Student: The target is the E9imm peptide from Micromonosporaceae. Where does the nanobody sit on it?

Target sequence: MRTLTPELRQRALALMAELVYTPDEEVDDKVEELERITECPHVVDYLFHHTPHLTDEQALEKALAYEHIALPGA

Starting nanobody: QVQLVESGGGLVQPGGSLRLSCAASGFNLRFFHATWVRQAPGKGPEWIADIDFGGKTNRDDSTKGRFTISRDNAKNTLYLQMTSLKPEDTALYYCTAELPDGRGVEGPEEYRGPGTQVTVSS

Structure prediction before any mutation:
């Protein structure tokens, strides 16, 4: 499981909290940064599409536990 | 600074059409479960239609497909297209927006506009 520095953890949680107040034209930049910090392409899905709904911290922990799949010959 | 403002209501003859708008400011409506509700004089509120984060819509059978909800994320605006209007559609129409459970516990979890009056009369 990946571990974030306290600064990156705080930044990730701030990005998650900001999304609902972010103008739509700025959302993609915040999503990209959140995906870079967590190394998880599904972090926004965990925030909004997960059943049961996750808290921001639970979504972050799930994203940090995400296992990358290495594709042979890719 | 957070608000929802409805518009597009007015007086219309039976059989007419109106398009209601609900403009959001101070938050991104895309991430909310958004709803159109109406309330006629002397009646309780009546749910009309909703749209979720993924764009999936639901609507009440009583309108029999005459009312269609949609959302324009770039304009941060919710719409209700109404057709074949009847006198019984006369009501105050308003929108609501609600976050999913588990997201933020500070401040209101649901936003509501003041509404726009629709009057269907000869």
């Amino acid at each position: 499981m990946r571990t974030l520095t306290p600064e990156l953890r705080q930044r990730a949680l701030a990005l998650m909290a900001e999304l609902v107040y972010t103008p739509d034209e700025e959302v993609d930049d915040k999503v990209e940064e959140l995906e870079r910090i967590t190394e998880c392409p599904h972090v926004v899905d965990y925030l909004f599409h997960h059943t049961p709904h996750l808290t921001d911290e639970q979504a972050l922990e799930k994203a940090l536990a995400y296992e990358h799949i290495a594709l042979p010959g890719a | 600074q957070v608000q929802l403002v409805e518009s597009g209501g007015g007086l219309v003859q039976p059989g007419g059409s109106l398009r209601l708008s609900c403009a959001a400011s101070g938050f991104n409506l895309r991430f909310f479960h958004a709803t159109w509700v109406r309330q006629a004089p002397g009646k309780g509120p009546e749910w009309i239609a909703d749209i979720d984060f993924g764009g999936k819509t639901n609507r009440d059978d009583s309108t029999k497909g005459r009312f269609t909800i949609s959302r324009d994320n770039a304009k941060n605006t919710l719409y209700l297209q109404m057709t074949s209007l009847k006198p019984e559609d006369t009501a105050l129409y308003y929108c609501t927006a609600e976050l999913p459970d588990g997201r933020g516990v500070e401040g209101p979890e649901e936003y509501r506009g003041p509404g726009t009056q629709v009057t269907v009369s000869s």

Tutor: On a patch of helices and loops that mixes hydrophobic and acidic side chains. The structures are computed rather than measured, so every effect on binding is a prediction. Each round is compared with the best design so far, the parent sequence.

Student: What do F31W and G104N do?

Tutor: Together they are predicted to be very helpful, and both carry forward. In CDR1, Trp31 keeps phenylalanine's packing against target Leu19, Val27 and Phe48, trades Val20 for Val44, and hydrogen-bonds to Leu19's backbone. In CDR3, where glycine has no steady contact, Asn104 bonds to target Asp56 and Glu57. Either swap could be responsible.

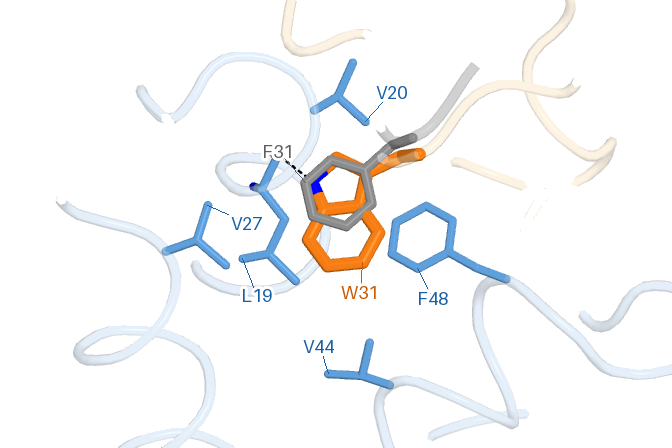
F31W, old side chain gray and new orange, with target Leu19, Val44 and Phe48 in blue. The close-ups each come from a single predicted structure, whose polar contacts are dashed; a bond that most other predictions lack is treated as absent in the text.

Student: And N28H, R103K and V105T?

Tutor: Far inferior by the score. The parent's Asn28 bonds to the backbone of target Val20 and Thr22, its Arg103 pairs with target Asp56, and its Val105 touches target Val20 and Tyr21. The variant cannot be placed reliably, so its contacts are unknown.

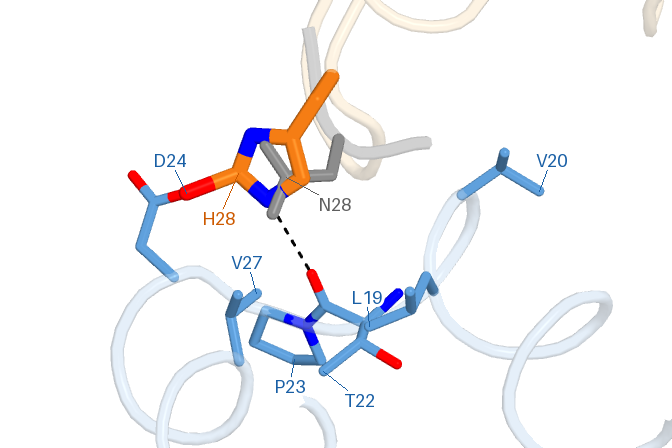
N28H beside target Val20 and Thr22.

Student: What about G26D, F27M and G54Q?

Tutor: They are predicted to be very harmful. Binder positions 26 and 27 still only graze the target. Gln54 gains packing on target His49, but CDR3 loses backbone bonds to target Leu54 and Asp56, which may matter more.

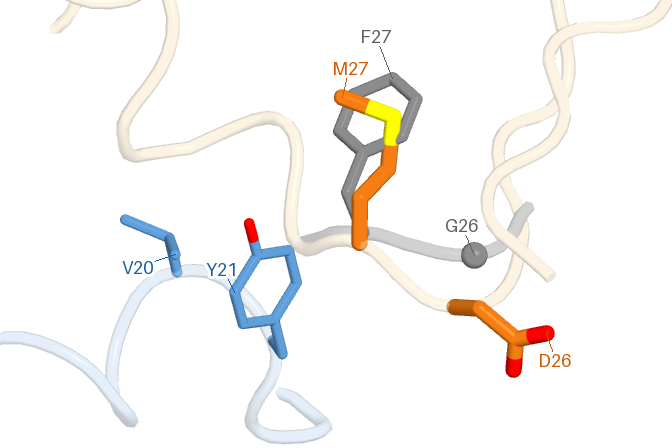
F27M and G26D near target Val20 and Tyr21.

Student: R30K with L99I?

Tutor: Much inferior by the score, with no dependable pose. The parent's Arg30 forms a salt bridge with target Asp24, and its Leu99 rests on target Val20. Preserving charge and hydrophobicity is apparently insufficient.

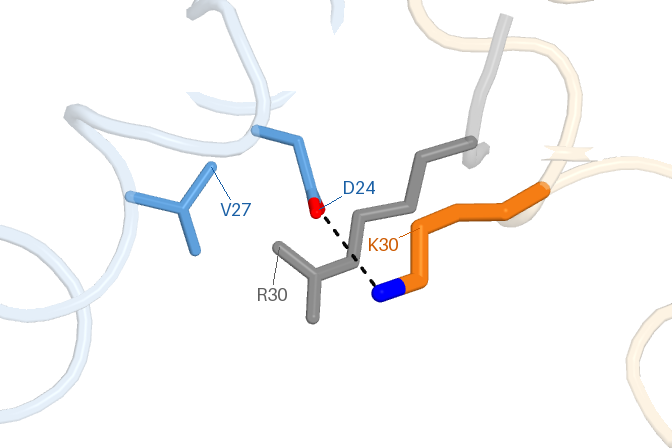
R30K beside target Asp24 and Val27.

Student: How do N28S and R103K fare?

Tutor: The pair is predicted to be very harmful, and its placement is uncertain. Besides its salt bridge, binder Arg103 bonds to the backbone of target Leu47 and Leu54. Lysine's single amine may not reproduce that network, though neither swap is isolated.

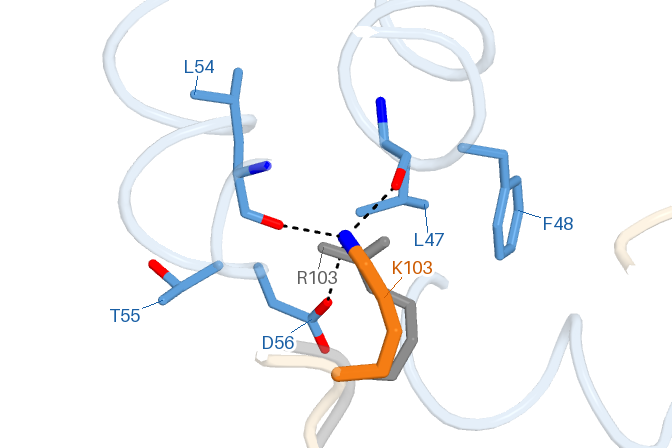
R103K with target Leu47, Leu54 and Asp56.

Student: W31I and G107W?

Tutor: By the score, far inferior, with no trustworthy pose. Isoleucine may underfill the space binder Trp31 occupies, while a bulky ring may not fit where binder Gly107's backbone bonds to target Tyr21.

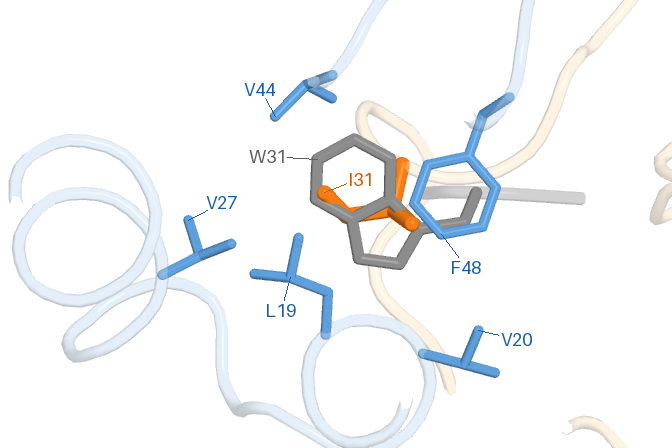
W31I among target Leu19, Val27 and Phe48.

Student: What happens with G26M and F53Y?

Tutor: This pair is superior by the score and joins the parent sequence. Binder Met26, like glycine, only brushes target Tyr21. In CDR2, Tyr53 keeps a ring against target Phe48 and adds a hydrogen bond to Asp45. A hydroxyl suits that acidic neighbor and plausibly contributes, but the swaps are not separated.

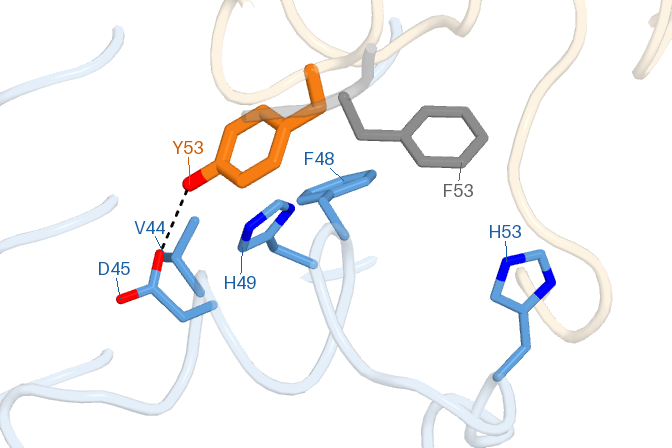
F53Y with target Asp45, Phe48 and His49.

Student: W31M plus F32L?

Tutor: They are predicted to be strongly harmful. Binder Leu32 still touches target Val20, but binder Met31 loses tryptophan's bond to target Leu19 and its contact with Val44. CDR3 also loses bonds to the target backbone, suggesting that these rings help seat the neighboring loop.

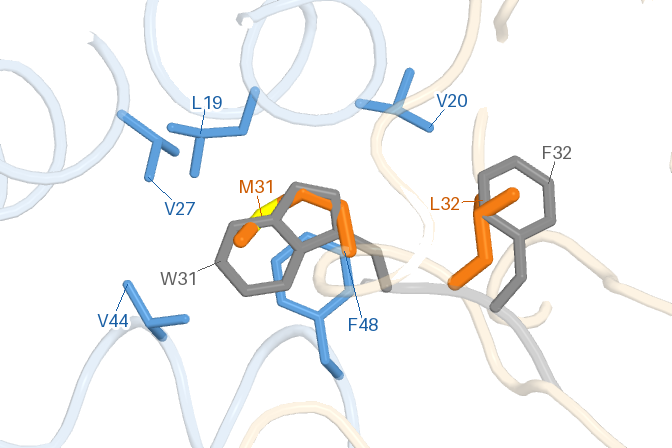
W31M and F32L near target Leu19, Val20 and Val44.

Student: And N28Y with R30M?

Tutor: Far inferior by the score, without a reliable placement. Methionine cannot keep arginine's salt bridge to target Asp24, and tyrosine may crowd the target backbone where asparagine fits.

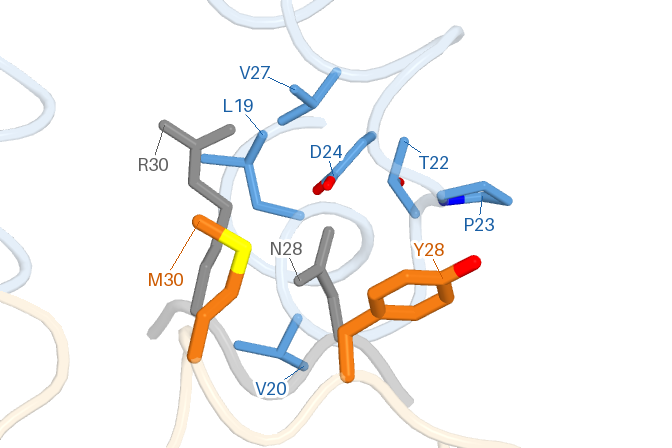
N28Y and R30M beside target Val20, Thr22 and Asp24.

Student: What of W31F, D101E and N104S?

Tutor: These are predicted to be harmful. Each gives up a hydrogen bond: binder position 31 to target Leu19, 101 to target His53, and 104 to target Glu57. Any of those losses could contribute.

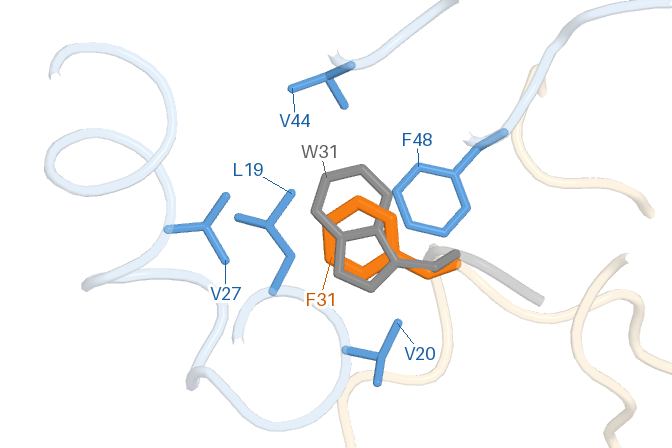
W31F among target Leu19, Val44 and Phe48.

Student: M26Y and G102Y?

Tutor: The result is far inferior by the score. Binder position 26 stays peripheral. Binder Tyr102 leans on target His53, replacing glycine's backbone bond with target Asp56, and the nanobody shifts. This part of CDR3 probably needs glycine's small size or flexibility.

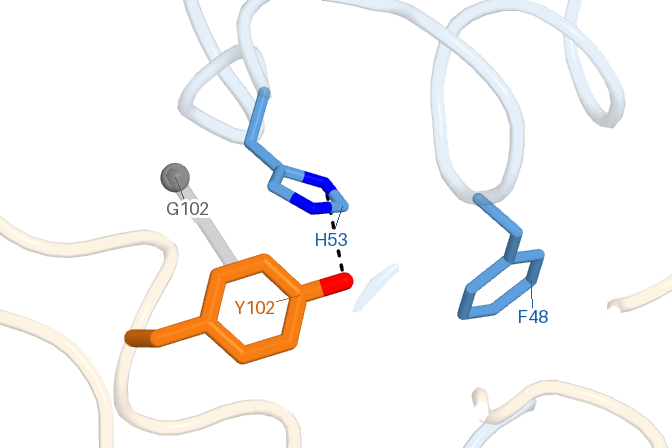
G102Y near target Phe48 and His53, with the old binder laid onto the new pose.

Student: How about W31T and G54T?

Tutor: They are predicted to be very harmful, leaving no credible pose. Binder Gly54 only skims target His49, whereas binder Trp31 covers a hydrophobic patch that small, polar threonine probably fills poorly.

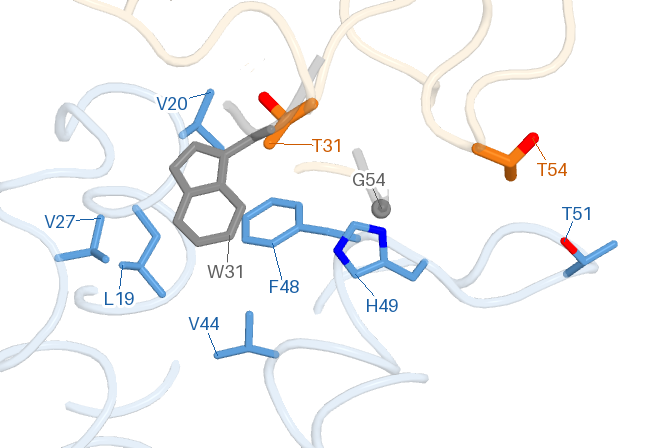
W31T and G54T with target Leu19, Phe48 and His49.

Student: Y53F with D101S?

Tutor: Much inferior by the score. Binder Phe53 loses the bond to target Asp45 and moves its packing from target Phe48 and His49 to His53. Binder Ser101 loses aspartate's backbone bond to that same histidine, and neighboring CDR3 bonds disappear too, suggesting a loosened loop.

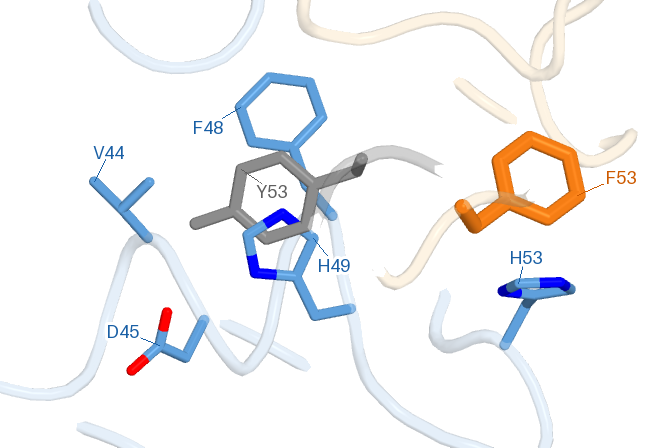
Y53F near target Asp45, Phe48 and His53.

Student: What do W31F, H33Y and E109T give?

Tutor: The combination is predicted to be helpful and becomes the parent sequence. Binder Phe31 loses the bond to target Leu19 but keeps most of the packing, while positions 33 and 109 make no steady contact before or after. Elsewhere, binder Arg30 gains a salt bridge to target Asp28, and binder Asp52 bonds to target His49. The benefit may be indirect, since contacts at the swapped positions do not explain it.

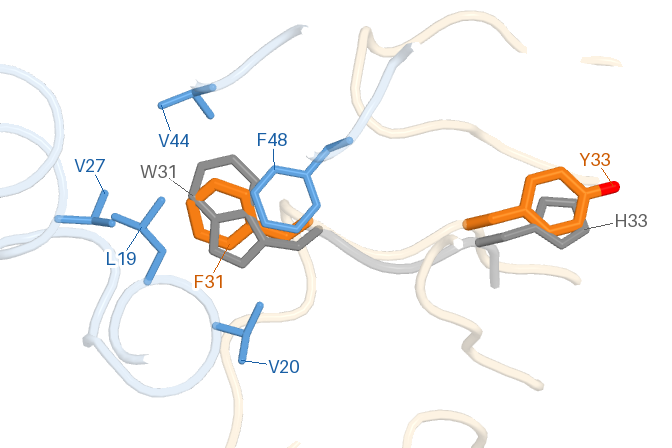
W31F and H33Y with target Leu19, Val20 and Phe48.

Student: F31Y, G54R and G107R?

Tutor: Far inferior by the score, and the pose is unresolved. Tyrosine may bury a hydroxyl in phenylalanine's hydrophobic patch, and either arginine could crowd a spot where glycine fits.

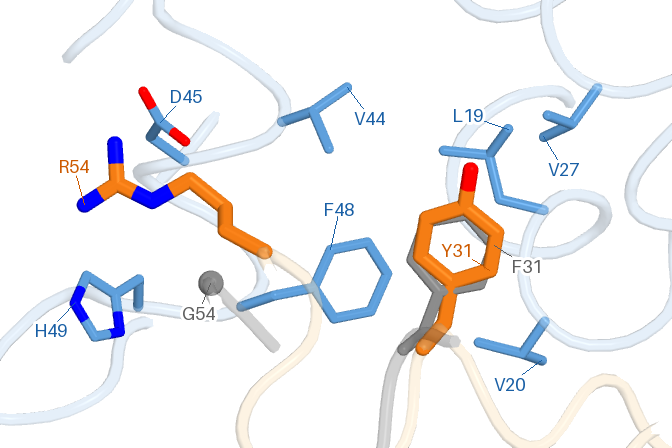
F31Y and G54R near target Leu19, Phe48 and His49.

Student: And N28W with V105F?

Tutor: This round is predicted to be very harmful, with no dependable placement. Large rings may not fit where the parent's Asn28 meets the target backbone or its Val105 meets target Tyr21.

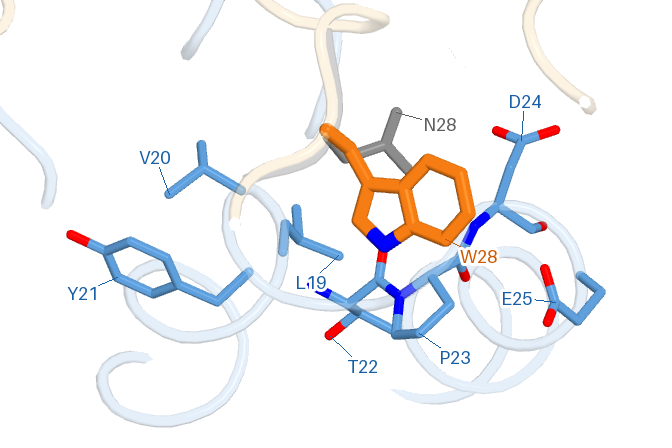
N28W near target Val20 and Thr22, with the variant laid onto the earlier design's pose.

Student: N28S and E106P?

Tutor: By the score, they are far inferior. Binder Ser28 keeps asparagine's bonds, and binder Pro106 packs against target Ala17 and Tyr21, where glutamate hardly makes contact. However, other binder residues lose contacts with target Phe48, His49 and His53, perhaps because proline reshapes CDR3.

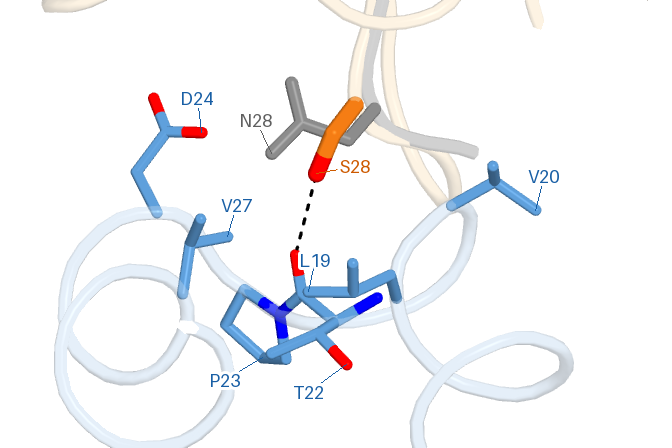
N28S beside target Val20 and Thr22.

Student: What about D101E with N104S?

Tutor: The pair is predicted to be harmful. Binder Ser104 retains the backbone bond to target Asp56. Binder Glu101 still touches target His53 but loses its backbone bond there, a possible cause.

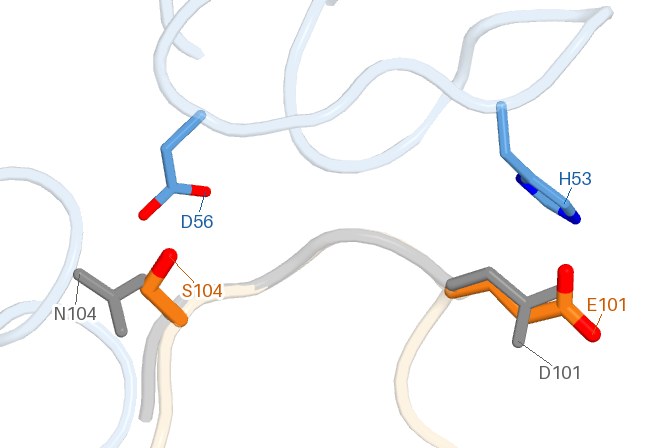
D101E and N104S with target His53 and Asp56.

Student: Which design ranks highest overall?

Tutor: The one carrying G26M, H33Y, F53Y, G104N and E109T, with position 31 back to phenylalanine. It is far superior to the start by the score, and its interface is modeled with confidence.

Its sequence: QVQLVESGGGLVQPGGSLRLSCAASMFNLRFFYATWVRQAPGKGPEWIADIDYGGKTNRDDSTKGRFTISRDNAKNTLYLQMTSLKPEDTALYYCTAELPDGRNVEGPTEYRGPGTQVTVSS

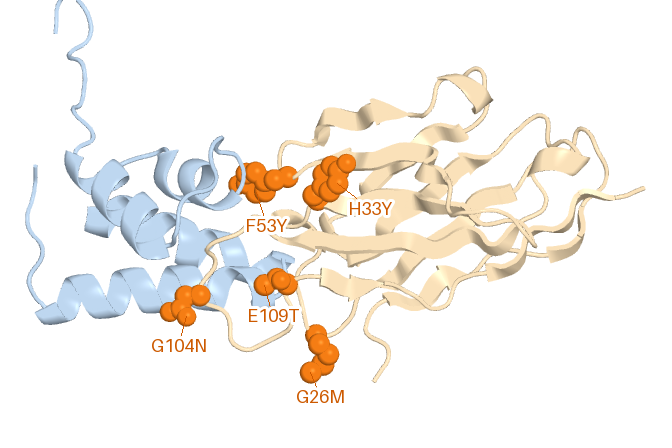
The final complex, target pale blue and binder pale orange, with side chains that differ from the start as orange spheres.

Student: So what does this target want from a binder?

Tutor: In CDR1, the predictions favor phenylalanine or tryptophan at 31, against the target's hydrophobic patch around Leu19, Val27 and Phe48. They also favor compact Asn28 along the target backbone, and Arg30 facing target Asp24 and Asp28. In CDR2, they prefer Tyr53 against target Val44 and Phe48, although its bond to Asp45 is not evident in the final model.

In CDR3, they favor hydrophobic Leu99, Pro100 and Val105 around a hydrogen-bonding stretch of Asp101, Gly102, Arg103 and Asn104, which engages target His53, Leu54 and Asp56.

The things to avoid appear to be nonaromatic residues at binder position 31, bulk at 28, 102 or 107, and replacing Arg30 or Arg103, even with lysine. Because the swaps come in groups, each of these preferences is an inference.